Side-chain replacements in a minibinder against a Flavonifractor sigma-70 domain protein

The target was an RNA polymerase sigma-70 region 2 domain-containing protein from an unclassified Flavonifractor.

Target sequence: MSSMFRVTHDTKHADLPEILALSRTKNPTGFELLYARYYRLLFSTAYMVLRQESDAMDAVQNAALRLYTMDESLFPSDHELTWLHMVVKNEALMVLRKKKPEFRG

Starting binder sequence: NDKEQLLEILKFMRRFLQRMLREVIEEIEENGEEGDEIGQIFLRFFRHQIDRLDSMIERLENQ

Predicted starting complex, target first:
């Protein structure tokens, strides 16, 4: 990700609580910053569950979208990184369940 | 309503990823082929995510 993520005027001041607040208020800069600053971490979280590159990318994308669709009361007031790991892990488990449906007839 | 809000978010995500894809292509063209290992990873990454968003948007618009 050489220089492609440094264009927005707000990107140099953001950290995770700020990124999540942007997502909670439907500000699309939150998605840009999440990808620019946390994608590798989120991918690693999903990959530890899924062990498949394309599946892990899907889970990260699902998690990013979920930050824009979930009820705002579900956002954390602290422990934001741990919370974000749980959101990604849950999305990874959802991807895994779709690929291994239990006892479909 | 929820469908229109979701479509707006999906289309924003697609526009952002399309912009990122263009920037990767331009950067590769400016720097020549030598930096393209990492560039090819990003191209594949952004293309995959754009394709998923296209599918999600199409399905949602056809409801």

All structures and effects on binding described here are computed estimates that have not been tested by experiment.

The first step was M20F, in the binder's first helix. The starting design had no dependable bound arrangement, so no contacts could be assigned to M20. The replacement was predicted to be harmless but brought no gain. Exchanging a flexible hydrophobic side chain for an aromatic one left the binding mode unresolved, and the starting design remained the parent sequence.

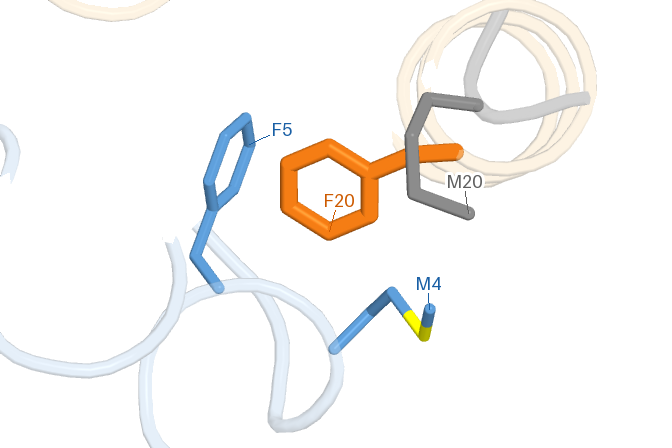
M20F near target M4 and F5, with the old side chain in gray, the new one in orange and target residues in blue. Dashes in these pictures mark polar contacts in a single prediction; the text goes by what most predictions agree on, which may be fewer bonds.

F46K replaced a phenylalanine in the second helix whose partners were likewise unknown. The variant came out behind in the prediction and was dropped. It also lacked a reliable placement, so the loss of useful hydrophobic surface was only a possible explanation.

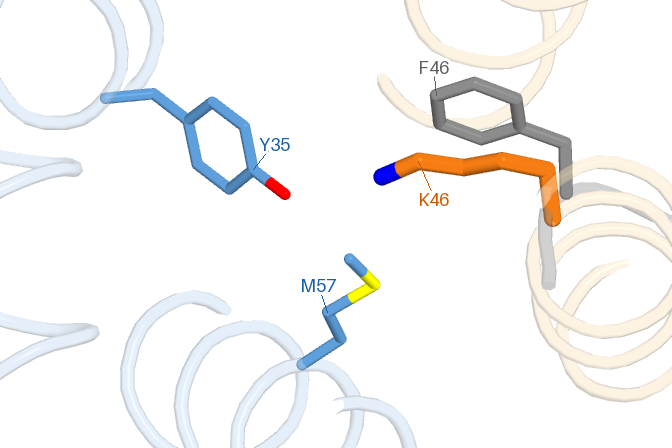
F46K near target Y35 and M57, with the old binder overlaid on the new pose.

R52L removed a positive charge from the same helix, again at a position with no established contacts. It was predicted to be harmful and was not kept. The model remained too uncertain to show why.

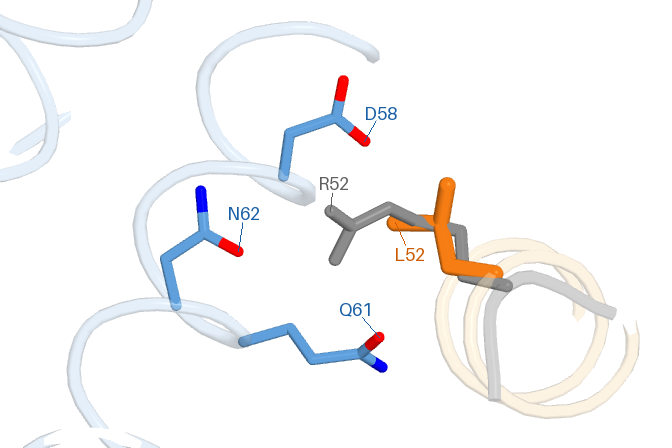
R52L with target D58, Q61 and N62.

F12K put lysine in place of a first-helix phenylalanine, also without known partners. This replacement was predicted to stabilize the complex and entered the parent sequence. The binder now took up a defined position, with K12 resting against target P28. Lysine can pack through its methylene groups while keeping its charge in water, which may have suited this site better than an aromatic ring.

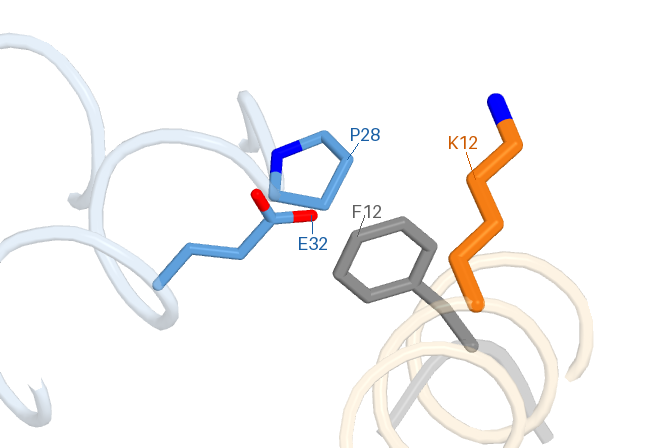
F12K with target P28 and E32.

F16Y added a hydroxyl to a binder ring that lay against target F31 and E32. It was expected to reduce affinity sharply and was discarded. No dependable binding mode survived. The hydroxyl may have been crowded, or buried without a hydrogen-bonding partner.

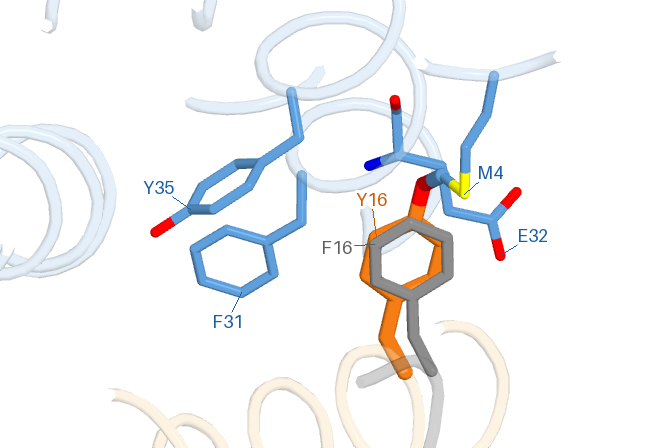
F16Y with target M4, F31, E32 and Y35.

The next step was F45L+R52Q. Binder F45 had packed against target Y35, Y39 and M57. Binder R52 had lain along target D58 and Q61, forming a salt bridge with D58 and hydrogen bonds with Q61 and N62. The pair came out far behind in the prediction, and its placement became uncertain. Leucine offered less surface and glutamine no charge, but this step alone could not apportion the loss.

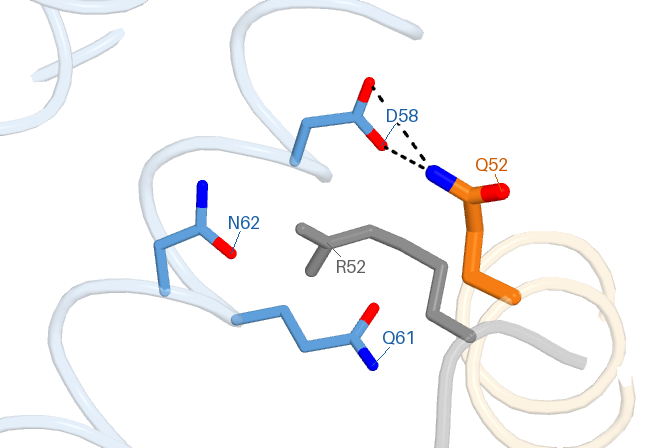
R52Q with target D58, Q61 and N62.

E23Q+E27S neutralized two first-helix glutamates. Binder E23 had touched target M4, while E27 had touched and hydrogen-bonded to target S2. The combination was predicted to be harmful and was set aside. With no trustworthy new contacts to inspect, the loss could have reflected either weaker contact with the target's N-terminus or the altered charge.

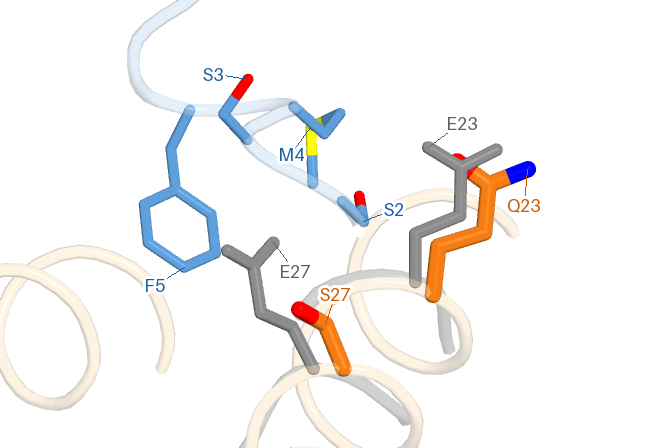
E23Q+E27S near target S2, S3, M4 and F5, with the variant overlaid on the earlier design's pose.

I38V+F45Y shortened binder I38, which had no persistent partner on the target, and added a hydroxyl to the ring lying on target Y35, Y39 and M57. The variant came out behind the parent sequence in the prediction. Its binding mode was unresolved. A polar group may have fitted that largely hydrophobic patch poorly, although I38V could also have disturbed the binder's own packing.

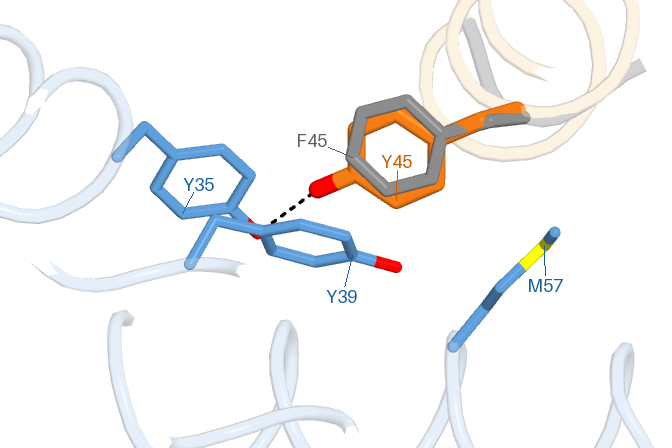
F45Y with target Y35, Y39 and M57.

D36S+Q49I combined a loop position that made no steady target contact with a well-connected helix position. Binder Q49 had packed against target Y35 and Q61 and hydrogen-bonded to both, as well as to the backbone of target M57. The pair was predicted to destabilize the complex and was not retained. The binder no longer docked reliably. Isoleucine cannot make side-chain hydrogen bonds, a plausible cause, though D36S may have contributed.

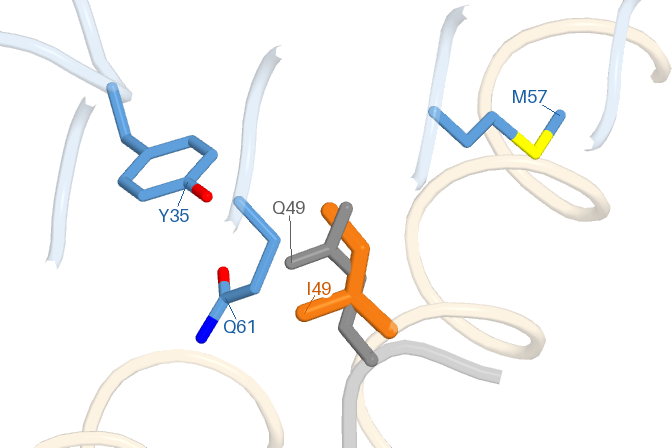
Q49I with target Y35, M57 and Q61.

M20R+E27F replaced a methionine that only grazed target M4 and the glutamate bonded to target S2. It was expected to reduce affinity, and the parent sequence stood. The modeled placement was doubtful, leaving no way to separate the new charge at position 20 from the lost polar contact at position 27.

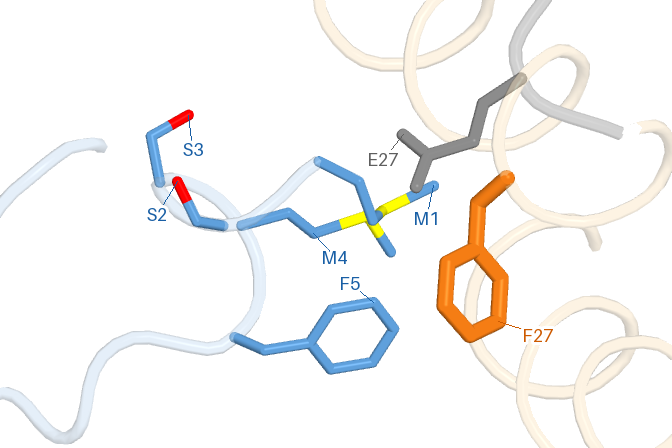
E27F with target residues M1 through F5.

R52Q was then tried alone, at the arginine that had engaged target D58, Q61 and N62. It was predicted to be harmful and was dropped. The binding mode again became indistinct, probably because glutamine has neither the reach nor the charge of arginine. The larger loss with F45L+R52Q suggested that F45L had carried a cost of its own.

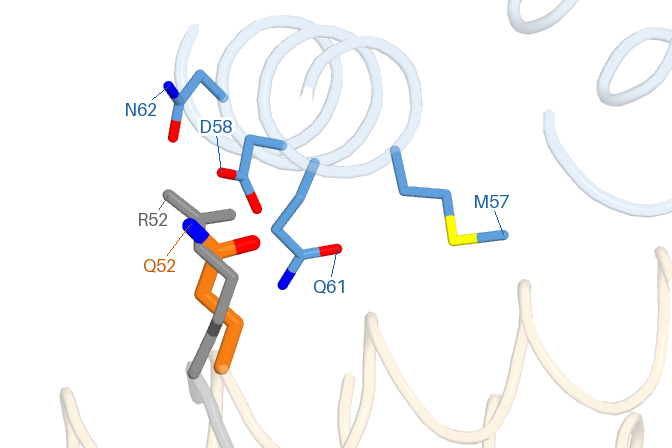
R52Q with target M57, D58, Q61 and N62.

Q49F put an aromatic ring in place of the glutamine bonded to target Y35, Q61 and the M57 backbone. This variant came out behind in the prediction and could not be placed with confidence. Together with the Q49I variant, it suggested that hydrophobic bulk was a poor substitute for an amide able to both donate and accept hydrogen bonds.

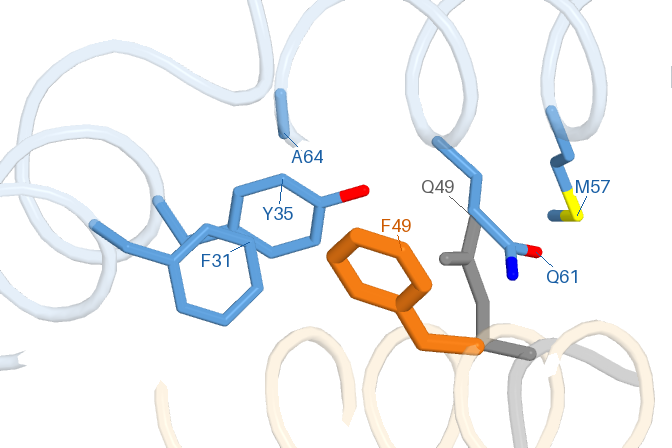
Q49F with target F31, Y35, M57, Q61 and A64.

M13I+R52Y changed a methionine that had packed against target F31, L65 and Y68, along with the arginine paired with target D58. It was predicted to destabilize the complex and was discarded. No reliable contacts emerged. Branched isoleucine may have fitted less easily than flexible methionine, and tyrosine could not form the salt bridge, but neither effect was isolated.

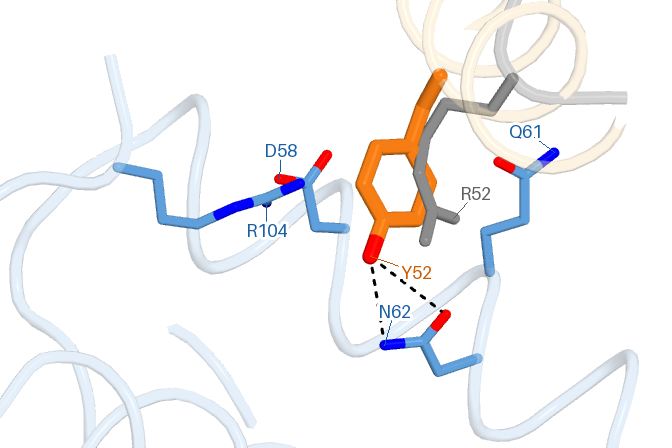
R52Y with target D58, Q61, N62 and R104.

F45K introduced a charge where phenylalanine had covered target Y35, Y39 and M57. The expected reduction in affinity was large, and the variant was dropped. It lost its defined position on the target. Lysine would give up aromatic packing and be costly to shield from water. Along with the leucine and tyrosine variants, this pointed to a preference for a large, wholly nonpolar ring.

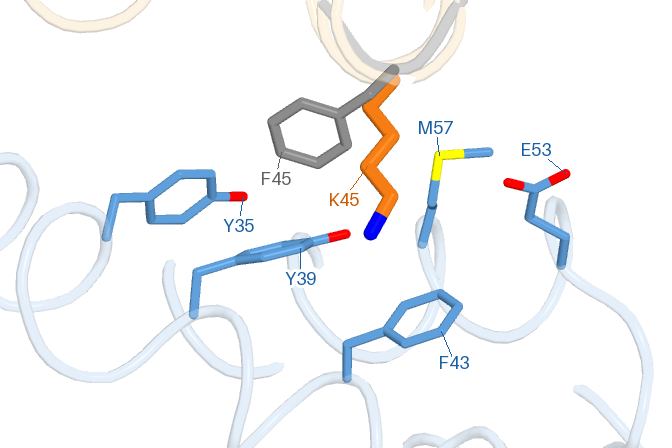
F45K near target Y35, Y39, F43, E53 and M57, with the variant overlaid on the earlier design's pose.

E33L replaced a glutamate in the binder's loop that had no lasting contact with the target. It came out far ahead in the prediction and joined F12K in the parent sequence. L33 made no steady target contact either, but the binder shifted. Its M20 gained packing against target A36 and Y39, and its F42 against target R40. Packing was lost between binder M13 and target L65, binder F16 and target F31, and binder Q49 and target Q61. Local contacts did not explain the gain, which may have arisen indirectly through the loop's shape or the binder's charge.

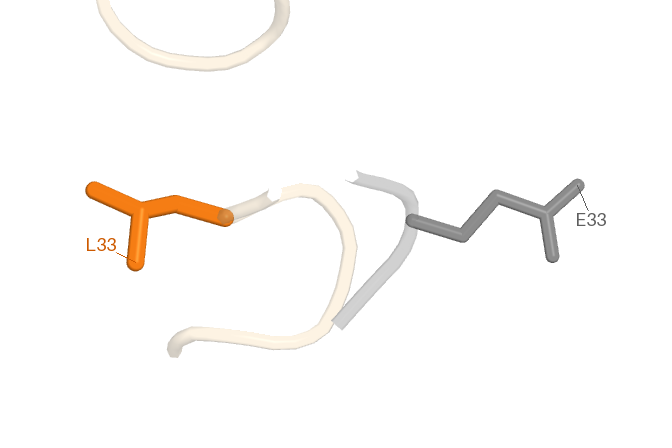
E33L, with the old binder overlaid on the new pose and no target residue close enough to be drawn.

I41F+F42D altered two neighbors in the second helix. Binder I41 had touched target F43, and binder F42 had packed against target Y39, R40 and F43. The pair was expected to enhance affinity and was carried forward. F41 now spanned target F43, E53 and M57, while D42 packed against and hydrogen-bonded to target Y39 and formed a salt bridge with R40. Elsewhere, binder L10 and M13 gained contact with target L65, and binder R19 paired with target E32. Binder M20 lost target Y39, binder F45 lost target F43, and binder R52 lost a hydrogen bond to the target D58 backbone. The new ring probably extended the hydrophobic coverage while the carboxylate matched a polar edge, but their separate contributions were unknown.

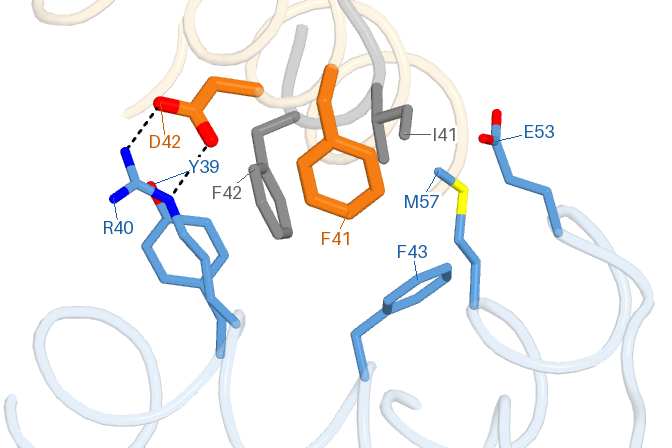
I41F+F42D with target Y39, R40, F43, E53 and M57.

The best design overall was F12K+E33L+I41F+F42D. It came out far ahead of the start in the prediction and had a confidently modeled interface.

Final binder sequence: NDKEQLLEILKKMRRFLQRMLREVIEEIEENGLEGDEIGQFDLRFFRHQIDRLDSMIERLENQ

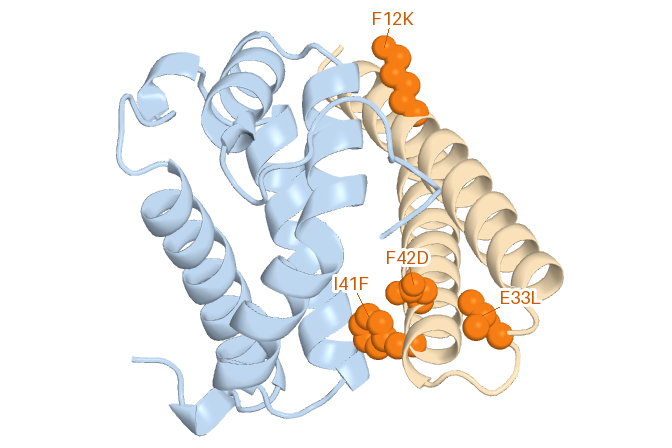
The final complex, with the target in pale blue, the binder in pale orange and the side chains that differ from the start as orange spheres.

The predictions favored a binder that covered the target's exposed aromatic and aliphatic residues with both helices. In the second helix, F45 lay on target Y35, Y39, M57 and V60, flanked by F41 on target F43 and F46 on target Y39. In the first, M13, F16 and L17 gathered around target Y35, and M20 reached target F5 and A36. Binder L10, M13 and M56 covered target L65, with binder I9 on target Y68. Nonpolar side chains were favored across this surface, with the clearest evidence for phenylalanine at positions 16 and 45.

Around that core, the models favored matched polar groups: glutamine at binder position 49 for target Y35, Q61 and the M57 backbone, and arginine at 52 for target D58, Q61 and N62. Binder D42, R19 and R44 supplied opposite charges to target R40, E32 and E53, respectively, and binder H48 hydrogen-bonded to target D58, although these pairings were not tested singly. Lysine at 12 and leucine at 33 were favored despite lying outside the final set of contacts. The predictions argued against a hydroxyl on F16, a charge at 45 or 46, hydrophobic replacements for Q49, and any of the tested replacements for R52.